Substitutions in a minibinder against a bacterial carrier domain-containing protein

The target is a bacterial carrier domain-containing protein: MRPQSEDELADLIINWVRENKQTNGSTPVAINRETDLLKSGLLDSFGFIDLIVFIESHNGFKVELTDVDPEEFSVVRGLSRIVMRNHE

The starting minibinder is: QSRYSRIIKRIFSEIESEASYEDYLEFIIEFLKIFQEVGRDDIEAVEARLAKKKEEFLARIRA

The two are predicted to dock like this:
């Protein structure tokens, strides 16, 4: 299902991360729009890159990387905003 | 492809050991720009561009 809003994209990201994070019996990490996907340890750098590739390849969104704030880019809400702002 | 991921992990491990979290994020964004320009199928071109960017990046943070 192709997302048509920031909220739909954020949900897509959260679901993808839940399916692709390691399940090792540790205390569950909350995954919501405020979650920093890299700082939280949910994804490593390669996992994060896979997420971006997934967004571009499977959902038809091209991520425009000009003037991106790095600290917003790794957070679910910030990434969703960046992707949807440039995709329309 | 496991060869592709080994190459990328090696480059990122060098950055990770020296960079702040914010600098590390910046490098991920630069990698994504290279990936978009070159395409994932040309592994050698991606590696070459990324290695050059790594050297520029390390020179900046070490200065």
């Amino acid at each position: 299902m192709r997302p048509q809003s920031e909220d739909e994209l954020a949900d897509l990201i959260i679901n993808w991360v839940r399916e692709n994070k390691q399940t090792n019996g540790s205390t569950p990490v909350a995954i919501n729009r405020e979650t920093d996907l890299l700082k939280s340890g949910l994804l490593d750098s390669f996992g994060f890159i896979d997420l971006i590739v997934f967004i571009e390849s499977h959902n038809g969104f091209k991520v425009e990387l000009t003037d991106v704030d790095p600290e917003e880019f790794s957070v679910v809400r910030g990434l969703s905003r960046i992707v949807m702002r440039n995709h329309e | 492809q496991s060869r592709y991921s080994r190459i990328i992990k090696r480059i990122f491990s060098e950055i990770e050991s020296e960079a702040s979290y914010e600098d590390y994020l910046e490098f991920i964004i630069e990698f994504l720009k290279i990936f978009q320009e070159v395409g994932r199928d040309d592994i050698e071109a991606v590696e070459a561009r990324l290695a050059k960017k790594k050297e520029e990046f390390l020179a900046r943070i070490r200065a």

All structures and binding outcomes here are computed predictions, with no affinity measurement behind them.

1. With S5Y and K33F in the starting binder, computed binding goes down. Originally, the binder's loop residue S5 rests against target F46, and K33 in its second helix lies against target L65. The mutant has no reliably predicted binding position, so the new rings cannot be assessed and neither substitution can be blamed alone. The starting design remains the current lead.

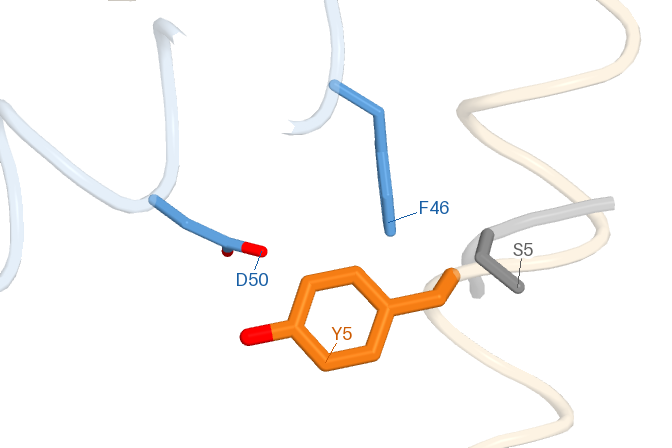
S5Y beside target F46 and D50, with the old side chain in gray, the new one in orange and target residues in blue. Only one of the repeated predictions is pictured each time, with dashes for its possible hydrogen bonds; the discussion ignores those that don't recur across predictions.

2. The I29E and K33W mutant comes out far behind in the prediction. In the current lead, I29 on the second helix meets target P70 and F73, while K33 meets target L65. No dependable complex emerges for the mutant. Placing a carboxylate on that nonpolar patch is plausibly costly, though the bulky tryptophan may also contribute.

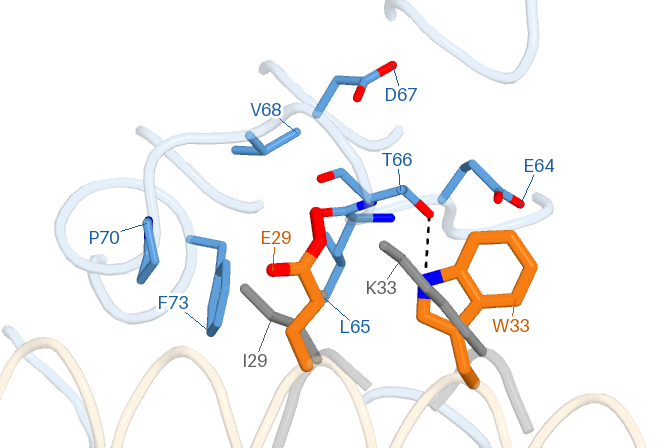
I29E and K33W with nearby target residues, including L65, V68, P70 and F73.

3. Combining I29L with Q36W sends computed binding sharply down. Binder Q36, further along the second helix, hydrogen-bonds to target E56 and the backbone of V63, and also touches L65. Tryptophan is unlikely to reproduce that polar arrangement, and leucine changes the shape facing target P70 and F73. Both explanations are inferences, since the mutant's placement is uncertain.

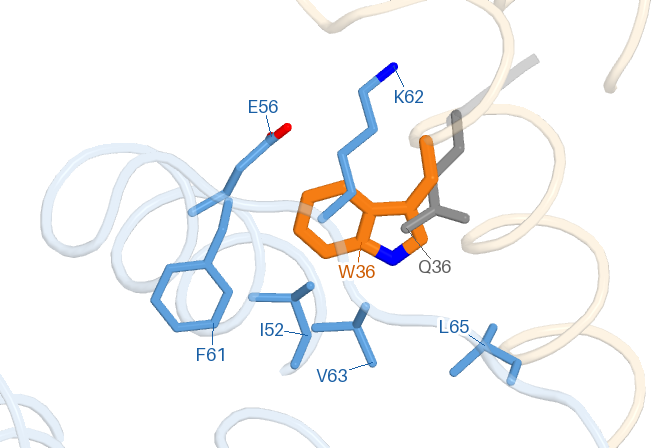
Q36W among target I52, E56, K62, V63 and L65.

4. Y21R with F31H underperforms in silico. Both sit on the binder's second helix: Y21 lies against target L38 and K39 and hydrogen-bonds to D36 and the K39 backbone, while F31 covers target I49. More polar side chains may weaken the packing at either site, but there is no trustworthy model of this complex to confirm it.

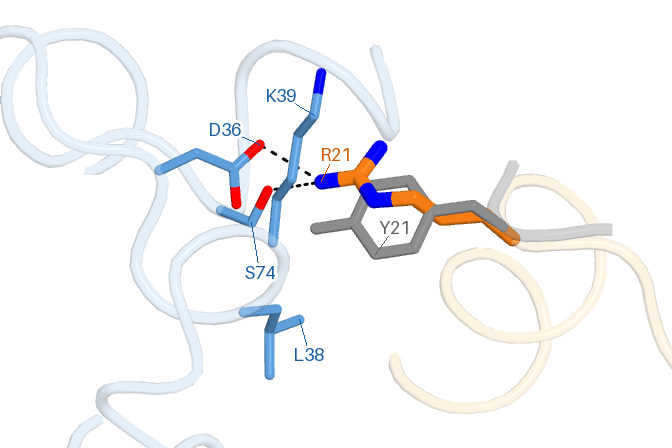
Y21R near target D36, L38, K39 and S74.

5. Computed binding drops with Y24L and I29S. Binder Y24, on the second helix, both touches and hydrogen-bonds to target S45. Leucine cannot make that bond, and serine offers much less nonpolar surface to target P70 and F73. The prediction does not settle on a bound arrangement, and the two effects cannot be separated.

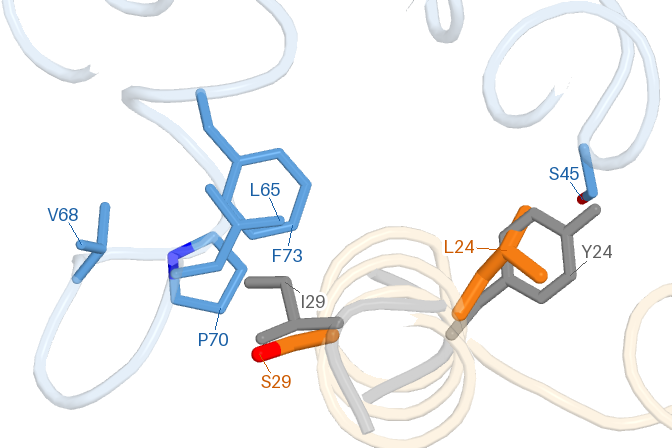
I29S and Y24L with target S45, V68, P70 and F73.

6. K33D alone falls far behind in the prediction. Lysine's long aliphatic stem can lie against target L65, whereas aspartate is short and negative. Because L65 is flanked in the target sequence by acidic E64 and D67, lost packing and charge repulsion are both reasonable suspects, although the mutant cannot be placed with confidence. The starting design is still the current lead.

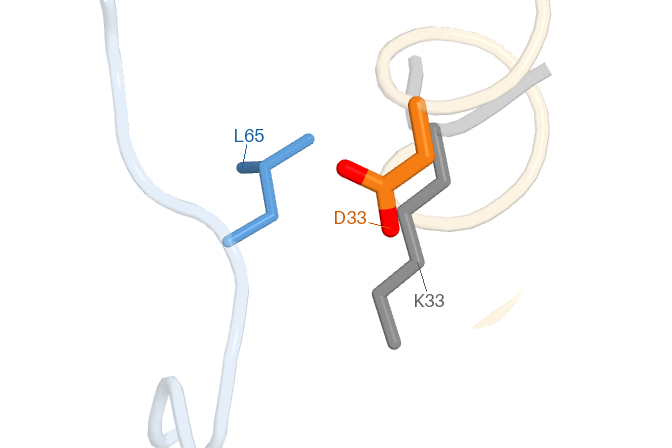
K33D beside target L65, with the mutant laid onto the earlier design's pose.

7. With Y21F and E22K, computed binding goes up. Binder F21 keeps its packing against target L38 and K39 while giving up the tyrosine's hydrogen bonds. E22 sits close to the like-charged target E71, and its replacement K22 only grazes P70 and E71, so relief of repulsion is a plausible contribution. Elsewhere, binder Y4, L25 and E26 gain contacts with target F46, L38 and P70 respectively, while binder F35 loses target V53. Both substitutions enter the current lead, with their individual shares unknown.

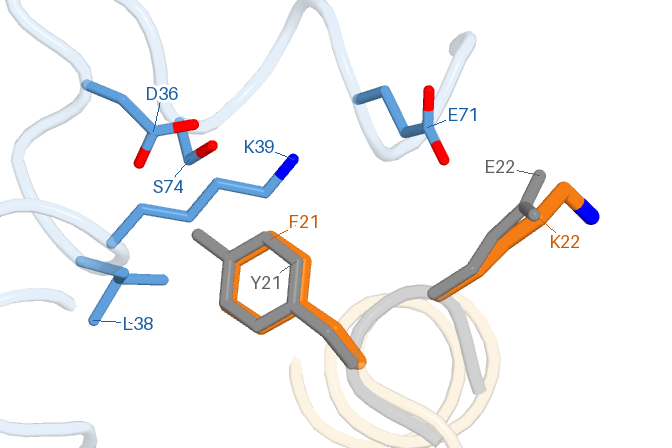
Y21F and E22K near target D36, L38, K39 and E71.

8. The F35M mutant underperforms the current lead in silico. On the binder's second helix, F35 only brushes target I49, and methionine makes similarly faint contact with I49 and V53. These contacts do little to explain the loss, though a rigid ring may suit the site better than a flexible chain.

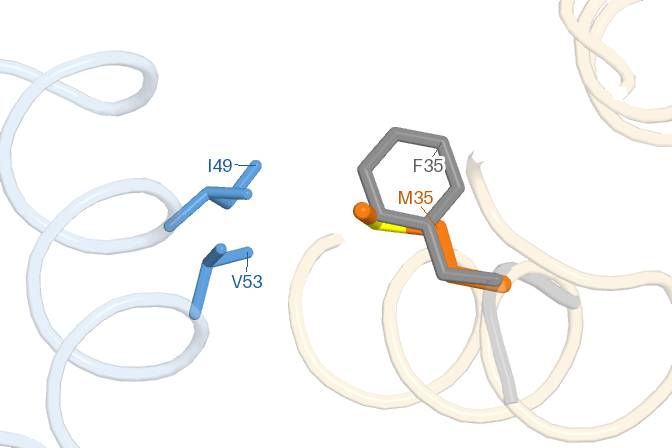
F35M facing target I49 and V53.

9. K22Q comes out behind in the prediction. Glutamine settles against target P70, where lysine only skims P70 and E71, so closer contact is not enough. A positive charge near the acidic target E71 may be what matters, which also fits the earlier gain when glutamate is replaced. K22 stays.

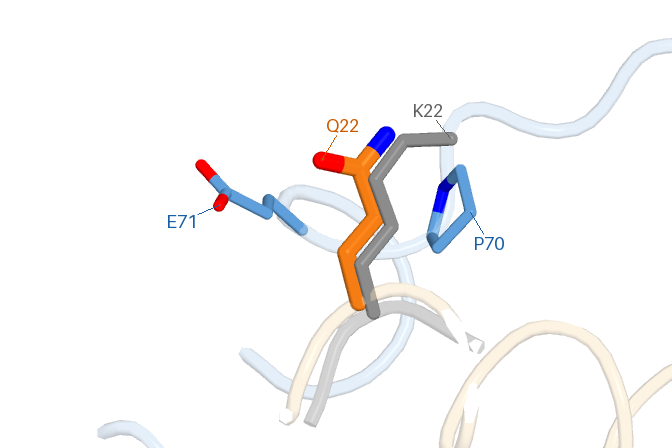
K22Q next to target P70 and E71.

10. Pairing E26N with I29L lowers computed binding. On the second helix, binder E26 rests on target P70, which the shorter asparagine hardly reaches. Leucine at 29 meets the same target residues as isoleucine: V68, P70 and F73. The loss could reflect looser packing at 26 or a subtler mismatch of shape at 29.

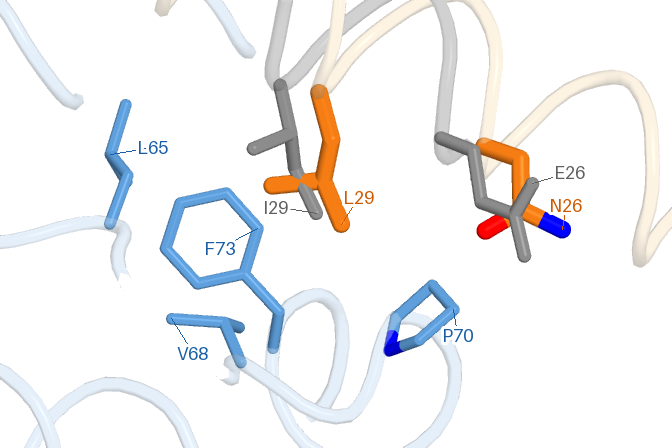
I29L and E26N with target L65, V68, P70 and F73.

11. L25K underperforms in silico. Lysine at this second-helix position retains leucine's contacts with target L38, P70 and S74, and adds salt bridges to D36 and E71 and a hydrogen bond to S74. Binder Y24 also gains a bond to the target S45 backbone, and binder I28 reaches target L38. One reading is that these additions fail to repay the cost of stripping water from a charged group, so leucine is kept.

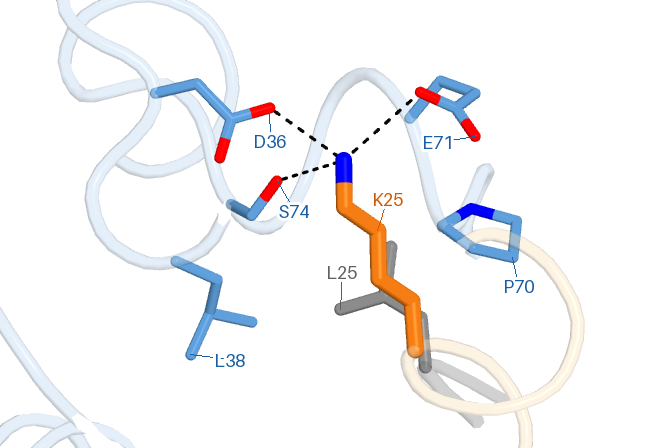
L25K among target D36, L38, P70, E71 and S74.

12. Computed binding goes down with Q36S. Serine loses the hydrogen bonds to target E56 and the V63 backbone, along with the L65 contact, leaving only a glancing touch on target K62. Together with the mutant containing Q36W, this suggests that the site favors glutamine's particular reach and amide group.

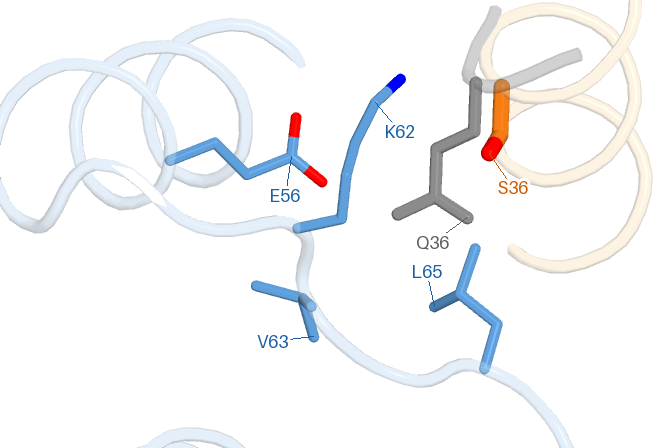
Q36S near target E56, K62, V63 and L65.

13. A63Q comes out ahead in the prediction. This is the binder's last residue, in a loop, and neither alanine nor glutamine holds a lasting contact with the target. The interface contacts therefore do not explain the gain. Q63 joins F21 and K22 in the current lead.

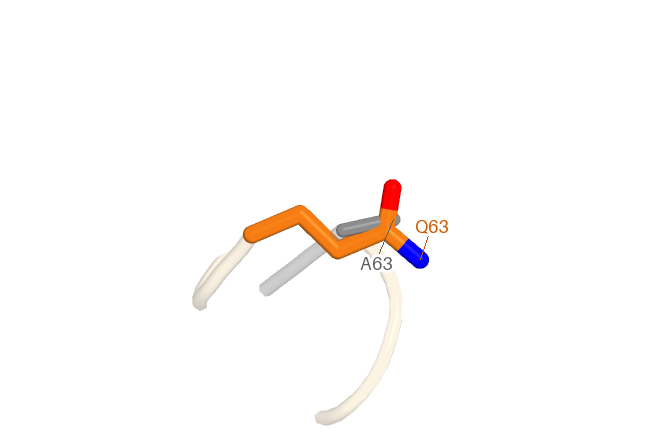
A63Q, with no target residue close enough to be drawn.

14. The Y4M and F35H mutant lands behind in the prediction. In the current lead, loop residue Y4 lies against target F46, I49 and D50 and hydrogen-bonds to D50; methionine keeps only F46. Binder F35 now rests on target I49, whereas histidine finds no consistent partner. Both positions lose contact, so either could account for the decline.

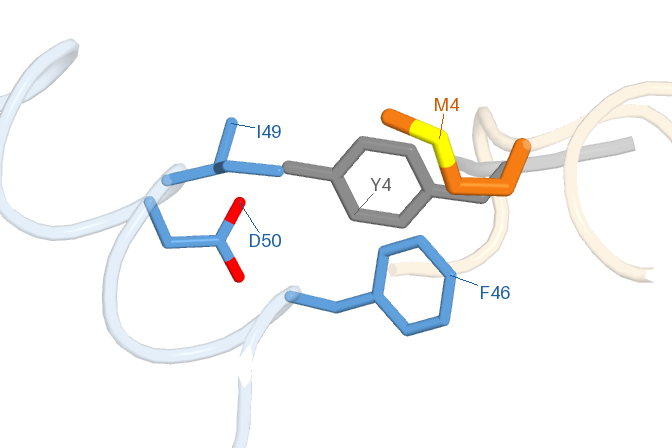
Y4M beside target F46, I49 and D50.

15. R3N together with I29W underperforms by a wide margin in silico. The binder's loop residue R3 forms a salt bridge with target D50, which neutral asparagine cannot replace. Tryptophan may also be too large for isoleucine's place against target P70 and F73. No reliable bound structure is available to test either idea, and both substitutions are dropped.

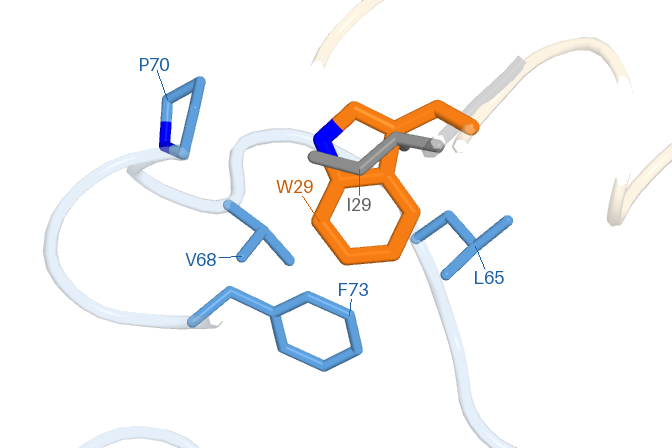
I29W with target L65, V68, P70 and F73.

16. F35Y outperforms the current lead in silico and is carried forward. The ring's contact shifts from target I49 to V53, with no hydrogen bond to the target seen for the added hydroxyl. Given the losses with methionine and with the histidine-containing mutant, the likely preference is for a large aromatic side chain that sits firmly against V53.

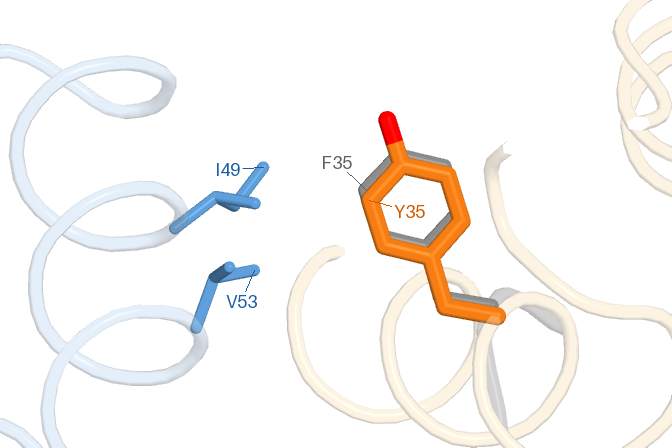
F35Y facing target I49 and V53.

17. With K9R and Y24F, computed binding rises, and both are kept. R9 on the binder's first helix lies against target F46, as lysine does. F24 still touches target S45 but lacks the tyrosine's hydrogen bond, so that bond appears dispensable here. Arginine's flat guanidinium may suit the F46 ring, or phenylalanine may be easier to bury, but neither substitution is tested alone.

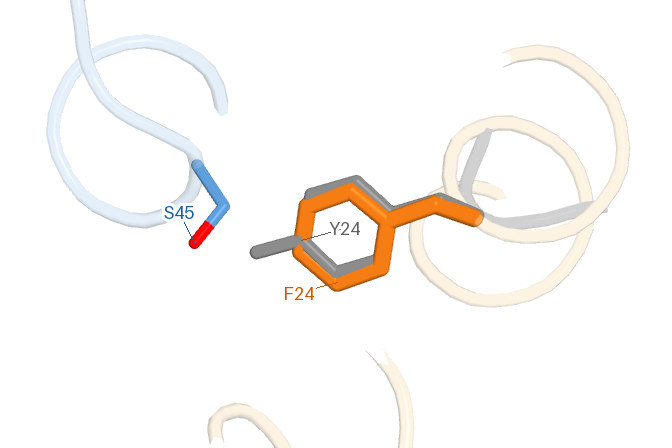
Y24F beside target S45.

The best design carries K9R, Y21F, E22K, Y24F, F35Y and A63Q, and comes out far ahead of the start in the prediction, with a confidently modelled interface.

Its sequence is: QSRYSRIIRRIFSEIESEASFKDFLEFIIEFLKIYQEVGRDDIEAVEARLAKKKEEFLARIRQ

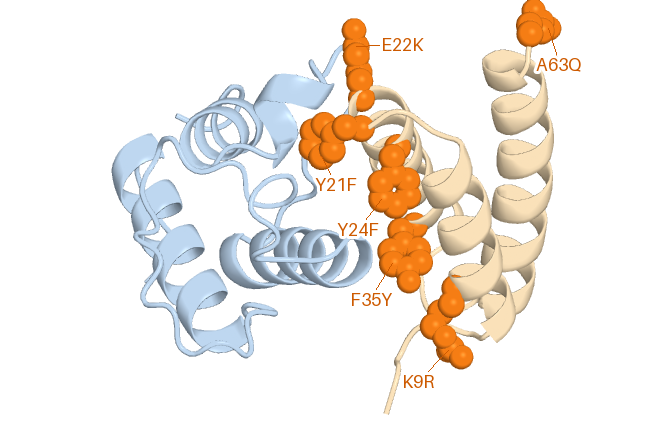
The final complex, with the target in pale blue, the binder in pale orange and side chains that differ from the start as orange spheres.

For this target, the predictions favor a largely nonpolar helical face. Binder F21 covers target L38 and K39, F24 meets S45, L25 meets P70 and S74, I29 fits against V68, P70 and F73, and Y35 rests on V53. Binder I8, F12, I28 and L32 extend the packing but are untested. Every mutant that replaces I29 has lower computed binding, although each also carries a second substitution.

Around that face, the predictions favor long polar or charged side chains: Q36 for target E56 and the V63 backbone, K33 along target L65, and K22 near target E71. Binder R3 and Y4 at target D50, R9 at target F46 and F31 at target I49 have support only from paired substitutions. The changes to avoid, judging by computed binding, are lysine at 25, aspartate at 33, a short side chain at 36, methionine at 35 and loss of the positive charge at 22. Extra hydrogen bonds and salt bridges do not guarantee better predicted binding where a well-fitting nonpolar side chain already serves.